Interviewer: The target is ester cyclase, possibly just one domain of it.

Target sequence: MQFKIEEIEKGLKKYSDEKASVENHLEIFDTLAFQVFSNQEWVRLHESHSDSIKVNWPDGHQSFGINTYNENLKALFVYAPDTKIISHPMKFGSGEFTCVMGIVTGTFSKPMPIAGGKFIQPTGKKYSIPMCTVGHWKNGVIAEEWLYWDNAAFMKQIGLTP

Starting nanobody, numbered sequentially: QVQLQESGGGLVQAGGSLRLSCAASGTTDTLNILGWYRQAPGKERELVAGIVGGFLILYADSVKSRFTISRDNAKNTVYLQMNSLKPEDTAVYYCAAERPSDIDTSYWGQGTQVTVSS

Predicted complex (target, then binder):
């Protein structure tokens, strides 16, 4: 009886500690989305992401390092400067992982650069797409991230495809 | 001292397939490989398939559904799978890259010739 009670108490503490850790990670990610990203506070990106962050993009390519990640995020604001994450309708986590569904909106209102000094002219069209972010957390920051959204829907909404 | 090297071009009959590769070497930190452009004789270089807007994959209307761009980050390599090739696809195909801090400077490979015979 006594040794089984001690094992149960140890299990309950582990569960509680893991739940508190997940809740903290979700709170950090909310701050990233609603403040850091949406207000373009790029000096704060390190509060949620490792300097050596590995990012898995929706098309399956990967990027390495917080500077590259930052430049990729900034690129969206070049042609859609009013981009914001407006809500997190679904979020959860387990262990060292989080999964967050966000709603991102913006307007294709500025020229989009392409190679050779050329641009795709803005359509003035708005977009609203769901985006899923899976994070693997280590030492209080995301060390690896998986990003999912429907690029075909995004391109259609902003008028790049019919 | 960025170097881009294309390979995989050649002569193919209409309806055939080719797979182009672009490998980046040298100082590649913060380098964004943008994808594939092509230039037929007497014409301007045009986008075929590439990453625009940071993360969007855009295809020229003339190649949509026939061409697919992909990446292998472990090899720092970008691919163009070209299916159902047409004589109109005949061109020199170039890989492009840039640094986000200097979007006025584009890095280009030497190009690889693709010739599609009828």
């Amino acid at each position: 009886m006594q040794f089984k009670i001690e094992e149960i108490e140890k299990g309950l503490k582990k569960y509680s500690d893991e739940k508190a850790s997940v809740e903290n990670h979700l709170e950090i990610f909310d701050t990233l989305a609603f403040q850091v990203f949406s207000n373009q506070e790029w000096v704060r990106l390190h509060e949620s992401h490792s300097d050596s962050i590995k990012v898995n993009w929706p098309d399956g390519h990967q990027s390495f390092g917080i500077n590259t990640y930052n430049e990729n995020l900034k690129a969206l604001f070049v042609y859609a400067p009013d981009t914001k994450i407006i809500s997190h309708p679904m979020k959860f986590g387990s262990g060292e992982f989080t999964c967050v569904m966000g709603i991102v909106t913006g307007t294709f209102s500025k020229p989009m650069p392409i190679a050779g000094g050329k641009f795709i002219q803005p359509t003035g069209k708005k977009y609203s797409i769901p985006m899923c972010t899976v994070g693997h957390w280590k030492n209080g920051v995301i060390a690896e991230e998986w990003l999912y959204w429907d690029n075909a829907a995004f391109m259609k909404q902003i008028g790049l495809t019919p | 001292q960025v170097q881009l090297q294309e390979s995989g071009g050649g002569l193919v009959q209409a309806g055939g397939s080719l797979r182009l590769s672009c490998a980046a070497s040298g100082t590649t930190d913060t380098l964004n490989i943008l994808g594939w452009y092509r230039q037929a004789p007497g014409k301007e270089r045009e986008l075929v398939a590439g990453i625009v807007g940071g993360f969007l994959i855009l295809y020229a209307d003339s190649v949509k559904s026939r061409f697919t761009i992909s990446r292998d980050n472990a090899k720092n390599t970008v691919y163009l799978q070209m299916n159902s090739l047409k004589p109109e696809d005949t061109a020199v195909y170039y890989c492009a890259a840039e640094r986000p801090s200097d979007i006025d400077t584009s890095y280009w490979g030497q190009g690889t010739q693709v010739t599609v015979s009828s």

All structures and binding outcomes here are computed predictions, with nothing measured.

The first trial makes G53M and F55Y in the binder's CDR2. The G53 backbone hydrogen-bonds to target Y79, while F55 lies against target W57, L76, W149 and F154. Is this variant predicted to be the better binder?

Designer: No, predicted far worse, with no reliable placement on the target. Methionine may crowd a spot that glycine fits, though the tyrosine could also contribute. The starting design remains the incumbent.

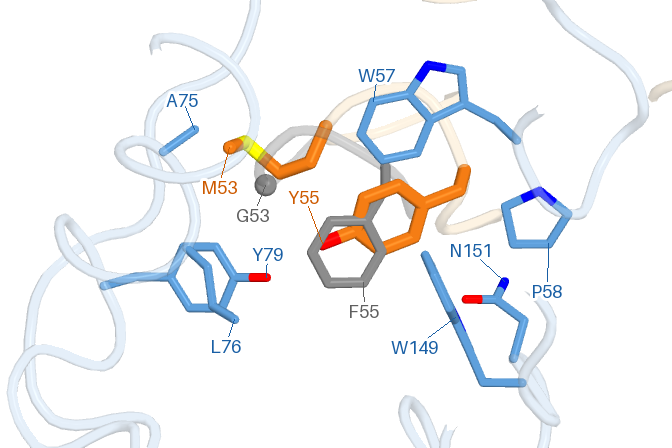
F55Y and G53M near target W57, L76, Y79 and W149, with old side chains gray, new ones orange and target residues blue. These views use one predicted model apiece and draw its polar contacts as dashes; only those that persist from model to model count as bonds in the text.

Interviewer: Next, F55Y comes with I103L in CDR3, where isoleucine has no steady target contact. Predicted gain, loss, or wash?

Designer: Gain, and both mutations carry forward. Y55 rests on target W149, and L103 reaches target P113. The binder shifts, its T30 and N32 hydrogen-bonding to target T68 and N72. It loses its E44 salt bridge to target K118, its G53 bond to Y79 and its I57 contact with D59. Neither mutation earns sole credit, but tyrosine can evidently be accommodated, which casts suspicion on G53M.

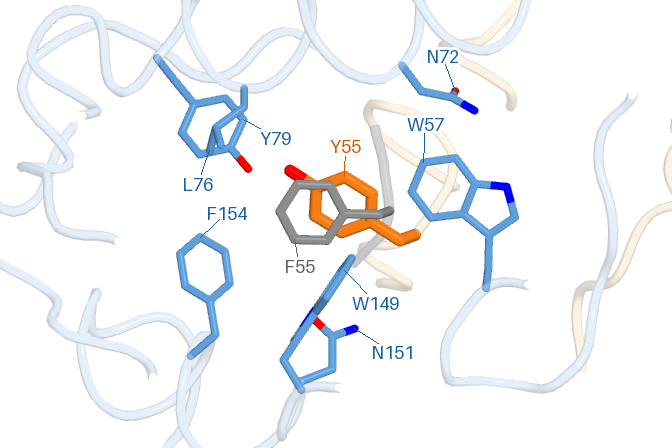
F55Y among target W57, L76, W149 and F154.

Interviewer: Now L56Y and A96P. In CDR2, L56 touches target M112, F154 and M155; in CDR3, A96 touches target A115. Is the association predicted to weaken or strengthen?

Designer: It weakens greatly, and the modelled complex becomes uncertain. Tyrosine may be too bulky there, or proline, lacking a backbone NH, may disturb the strand entering CDR3.

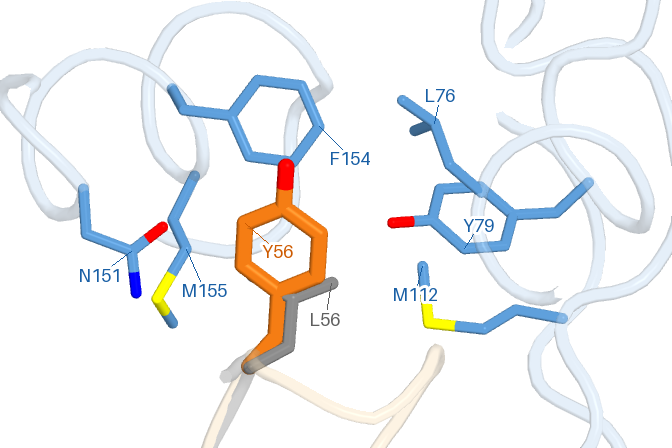
L56Y overlaid on the earlier pose, beside target M112, F154 and M155.

Interviewer: Take G53A and L58I, both in CDR2. G53 now grazes target N72 and A75, and L58 leans on target I120. Weaker or stronger in the prediction?

Designer: Much weaker, with no dependable binding arrangement. Even a methyl group might disrupt a turn that relies on glycine, though isoleucine's branch near the backbone could also fit poorly.

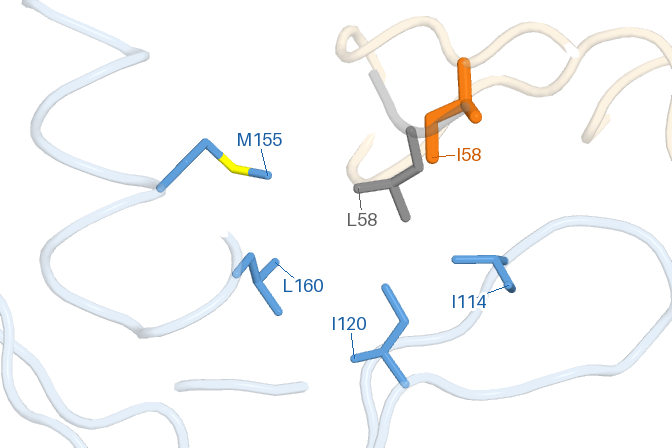
L58I near target I114, I120 and M155.

Interviewer: Then come N32F and G35P in CDR1, with G54A and S101D. N32 hydrogen-bonds to target N72, and the G54 backbone to target H61. G35 and S101 brush target A115 and E71 respectively. Characterise the predicted effect.

Designer: Very unfavourable: the binder finds no convincing fit. Phenylalanine cannot keep asparagine's side-chain hydrogen bond, aspartate may repel target E71, and the glycine replacements restrict the backbone. Any could be responsible.

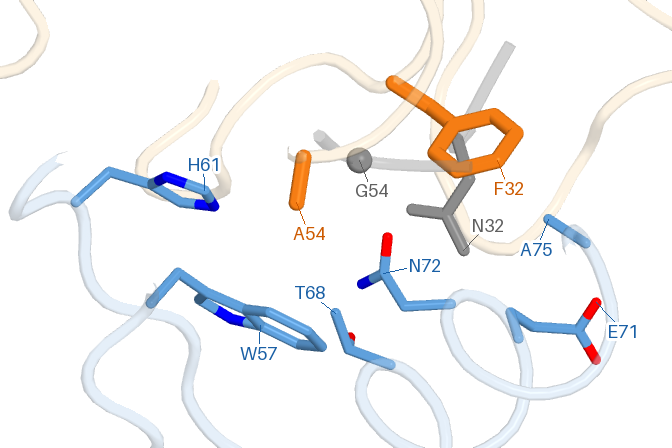
N32F and G54A near target H61, E71 and N72.

Interviewer: Consider G35W with CDR3 mutations P100W, S101Y and S106D. P100 sits against target A75. The others make only light contact: G35 with target A115, S101 with E71, and S106 with G116 and G117. Is this predicted to bind better?

Designer: No, far worse, and its position is unresolved. The large rings may need more room than these sites offer, particularly at 35, which normally points into the nanobody's core.

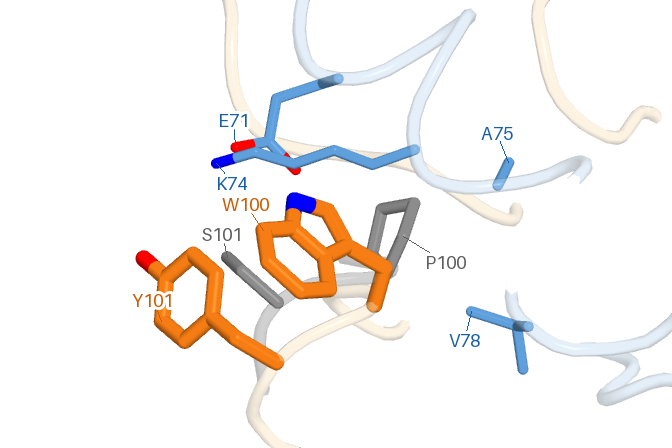
P100W and S101Y superimposed on the earlier pose, by target E71, K74 and A75.

Interviewer: What about G35L and G53E, at the glycines skirting target A115 and target N72 and A75, respectively? Computed gain, loss, or wash?

Designer: A large loss, leaving no trustworthy complex. Every replacement of either glycine so far accompanies a steep predicted decline. That suggests tight space or backbone constraints, although none is tested alone.

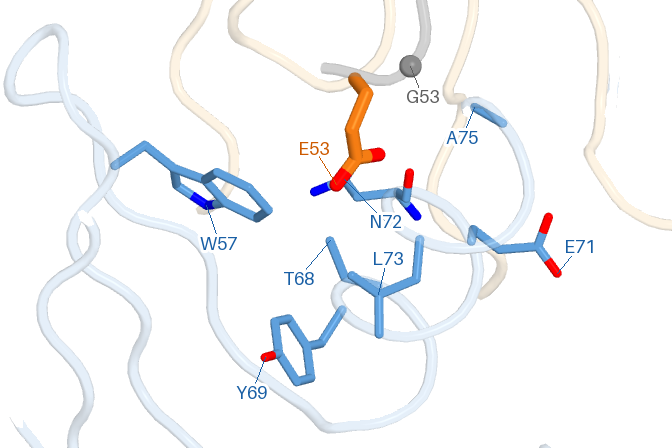
G53E placed on the earlier pose, near target E71, N72 and A75.

Interviewer: In CDR2, I57R and L58K replace an isoleucine just reaching target M155 and a leucine resting on target I120. Should we expect a weaker or stronger association?

Designer: Far weaker, without a well-defined docking position. Charged groups are costly to bury, so these hydrophobic neighbours probably make poor partners for arginine and lysine.

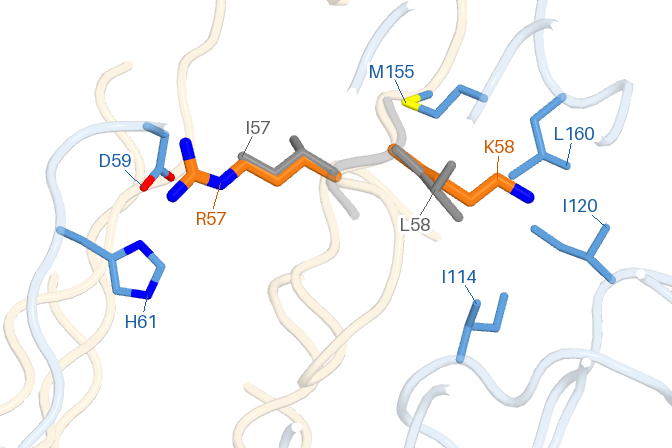
I57R and L58K overlaid on the earlier pose, near target D59, I120 and M155.

Interviewer: Next are N32I, I33V, L56Y and S106D. N32 bonds to target N72, and I33 in CDR1 covers target P113, I114 and A115. L56 meets target M112, F154 and M155, while S106 skims G116 and G117. Weaker or stronger, as modelled?

Designer: Much weaker, with placement again uncertain. The variant removes a hydrogen-bonding side chain and shortens a hydrophobic one. L56Y and S106D also recur from earlier declines, but neither is isolated.

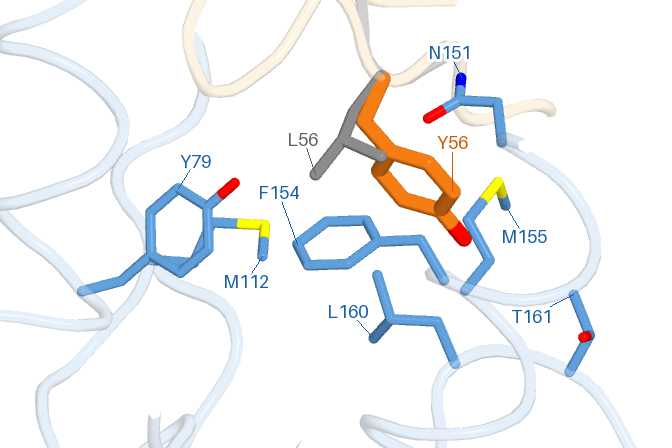
L56Y set onto the earlier pose, beside target M112, F154 and M155.

Interviewer: Now G54K, L56D, A96T and E98Y. G54 bonds to target H61, and L56 occupies the target's M112, F154 and M155 patch. A96 and E98 in CDR3 touch target A115, with E98 also hydrogen-bonding to the G116 and G117 backbone. How would you characterise the predicted effect?

Designer: Strongly unfavourable, with no credible bound structure. Aspartate in a greasy patch is one plausible cause; extra bulk against the target's A115 loop is another.

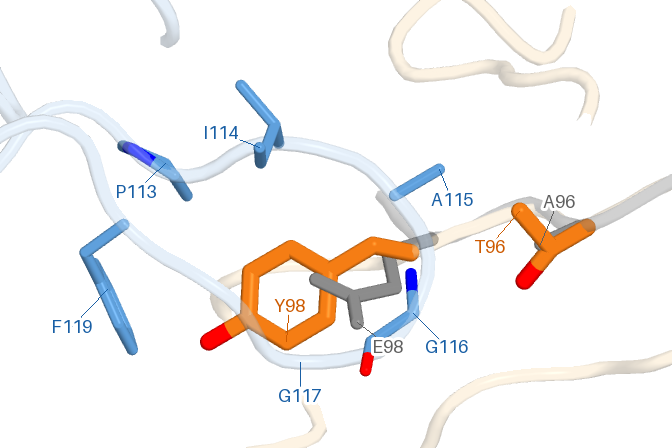
E98Y and A96T overlaid on the earlier pose, along target A115, G116 and G117.

Interviewer: Y55E and L56F change the tyrosine against target W149 and the leucine against target M112, F154 and M155. Is this the better predicted binder?

Designer: No, far worse, and it never settles into a clear orientation. Glutamate brings charge into aromatic surroundings, while phenylalanine, like tyrosine, may overfill position 56.

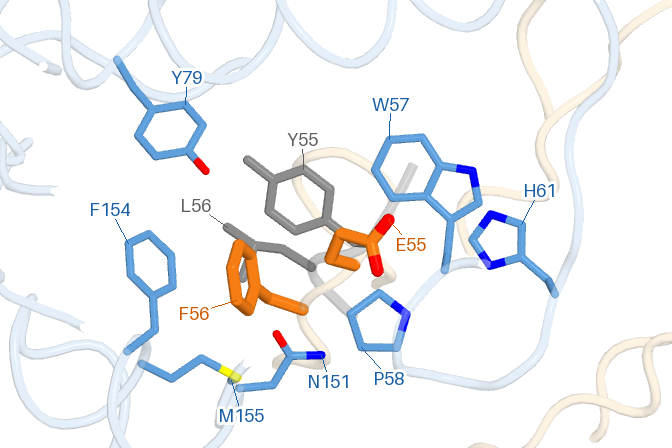
Y55E and L56F near target W57, Y79, F154 and M155.

Interviewer: N32R replaces the hydrogen-bond partner of target N72, and V52L enlarges a CDR2 residue touching target M112 and I114. Predicted gain, loss, or wash?

Designer: A heavy loss, with no reliable interface to inspect. Both side chains grow, so crowding is plausible. The incumbent is still the F55Y and I103L design.

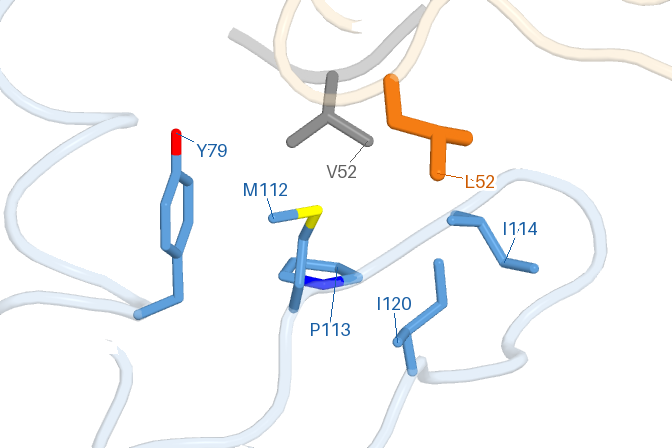
V52L beside target M112, P113 and I114.

Interviewer: In CDR1, take T30I and L34F. T30 contacts and hydrogen-bonds to target T68, while L34 only grazes target A115. Does the modelled association weaken or strengthen?

Designer: It strengthens, making this the incumbent. I30 has no steady contact, and F34 still only grazes target A115. Binder N73 gains contact with target S63, but binder D29 approaches the like-charged target E71. These contacts don't explain the improvement.

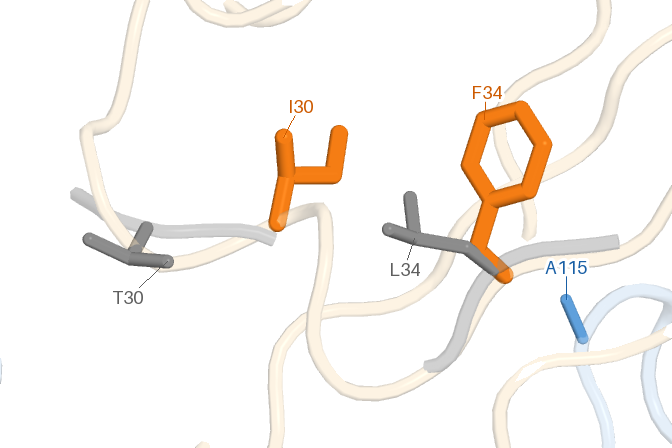
T30I and L34F with target A115, the old binder overlaid on the new pose.

Interviewer: Then Y55M and E98Q. Y55 currently touches target W57 and W149. E98 rests on target A115 and bonds to the G116 and G117 backbone. Weaker or stronger by prediction?

Designer: Much stronger, and both are kept. M55 nestles among target L76, I129, W149 and F154, its backbone hydrogen-bonding to W149. Q98 touches target A115 and bonds to its backbone. Flexible methionine may fill the pocket better than a rigid ring, and glutamine offers hydrogen bonds without burying charge, though their contributions are inseparable.

Elsewhere, binder I30 reaches target T68, and binder D29 no longer crowds target E71. Binder Y37 trades packing against target A115 for K118 and a bond to the I114 backbone, while binder V52 loses target I114.

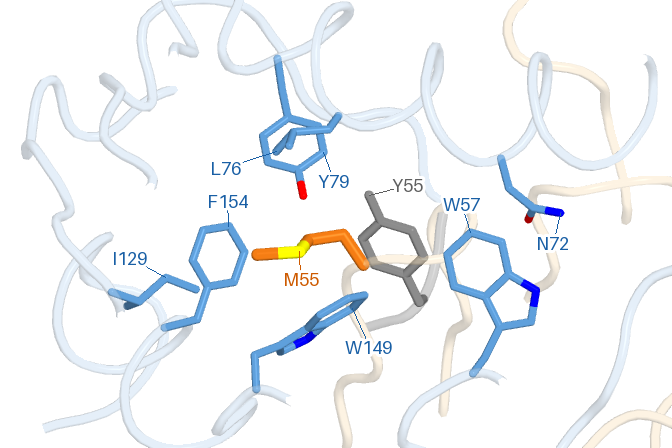
Y55M among target L76, I129, W149 and F154.

Interviewer: Next is L56T with R99A, P100V and S106A. L56 contacts target M112, F154 and M155, and R99 has no steady partner. P100 touches target K74 and A75; S106 touches target G116 and bonds to its backbone. Characterise the predicted effect.

Designer: Favourable, so this becomes the incumbent. T56 keeps target M112 and M155 and adds a hydrogen bond to Y79. V100 meets target E71 and A75, A106 stays against G116, and A99 has no steady contact. Binder N32 gives up packing against target E71 and N72 but bonds to the E71 backbone. Binder Q98 gains a bond to the target G117 backbone, and binder Y37 exchanges its I114 bond for contact with A115. Threonine plausibly suits a site that is hydrophobic with a polar edge, but it shares the credit.

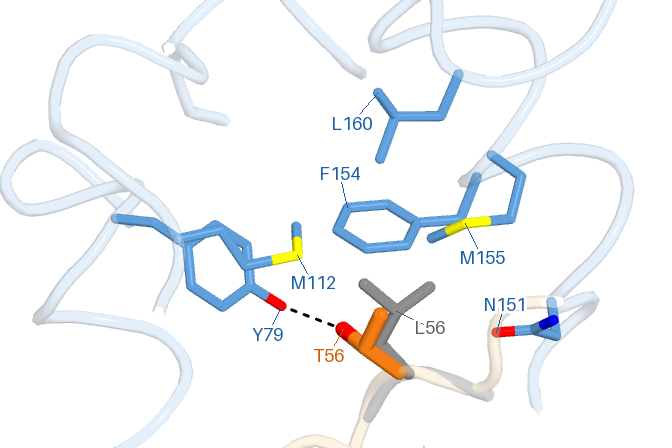
L56T near target Y79, M112 and M155.

Interviewer: Consider N32S, I33L, T56V and L58K. N32 bonds to the target E71 backbone, and I33 covers target P113 through A115. T56 bonds to target Y79 and touches M112 and M155; L58 contacts target I120 and M155. Is this predicted to bind better?

Designer: No, far worse, with no secure placement. Valine lacks threonine's hydroxyl, serine may fall short of its partner, and lysine again faces hydrophobic residues. The causes cannot be separated.

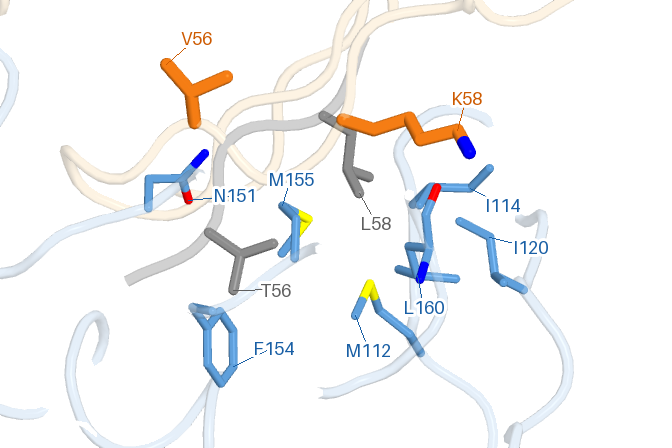
T56V and L58K superimposed on the earlier pose, near target M112, I120 and M155.

Interviewer: Which design is best overall, and what does this target want?

Designer: The incumbent, carrying T30I, L34F, F55M, L56T, E98Q, R99A, P100V, I103L and S106A. It is predicted to bind far better than the start, with a confidently modelled interface.

Final sequence: QVQLQESGGGLVQAGGSLRLSCAASGTTDILNIFGWYRQAPGKERELVAGIVGGMTILYADSVKSRFTISRDNAKNTVYLQMNSLKPEDTAVYYCAAQAVSDLDTAYWGQGTQVTVSS

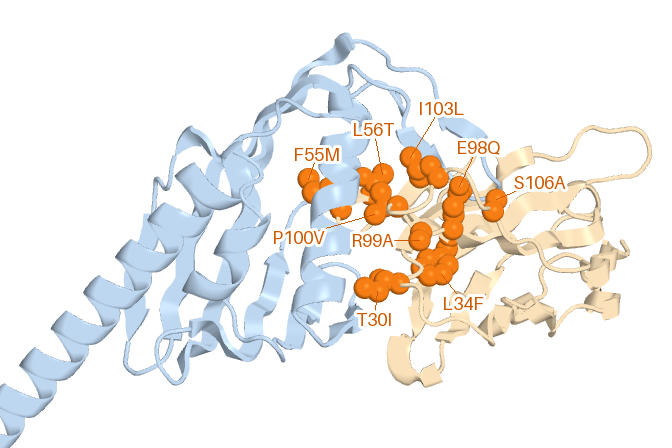
The final complex, target pale blue and binder pale orange, with side chains that differ from the start as orange spheres.

Designer: The predictions favor a compact, largely hydrophobic CDR2: methionine at 55 in the target's L76, I129, W149 and F154 pocket, threonine at 56 bonding to target Y79, and aliphatic residues at 52 and 58 against target M112 and I120.

Along the target's P113 to K118 stretch, they favor binder I33 and L103 for packing, small A96 and A106, neutral Q98 for backbone hydrogen bonding, and framework aromatics Y37 and W108. Around target E71, binder I30 and V100 supply nonpolar contact and N32 a hydrogen bond. Framework R71 and N73 bond to target H61 and Q62.

They disfavor designs that replace binder glycines 35, 53 or 54, swap out N32, put rings at 56, or add charge at 55 through 58. Since every mutation comes with others, these are patterns rather than isolated effects.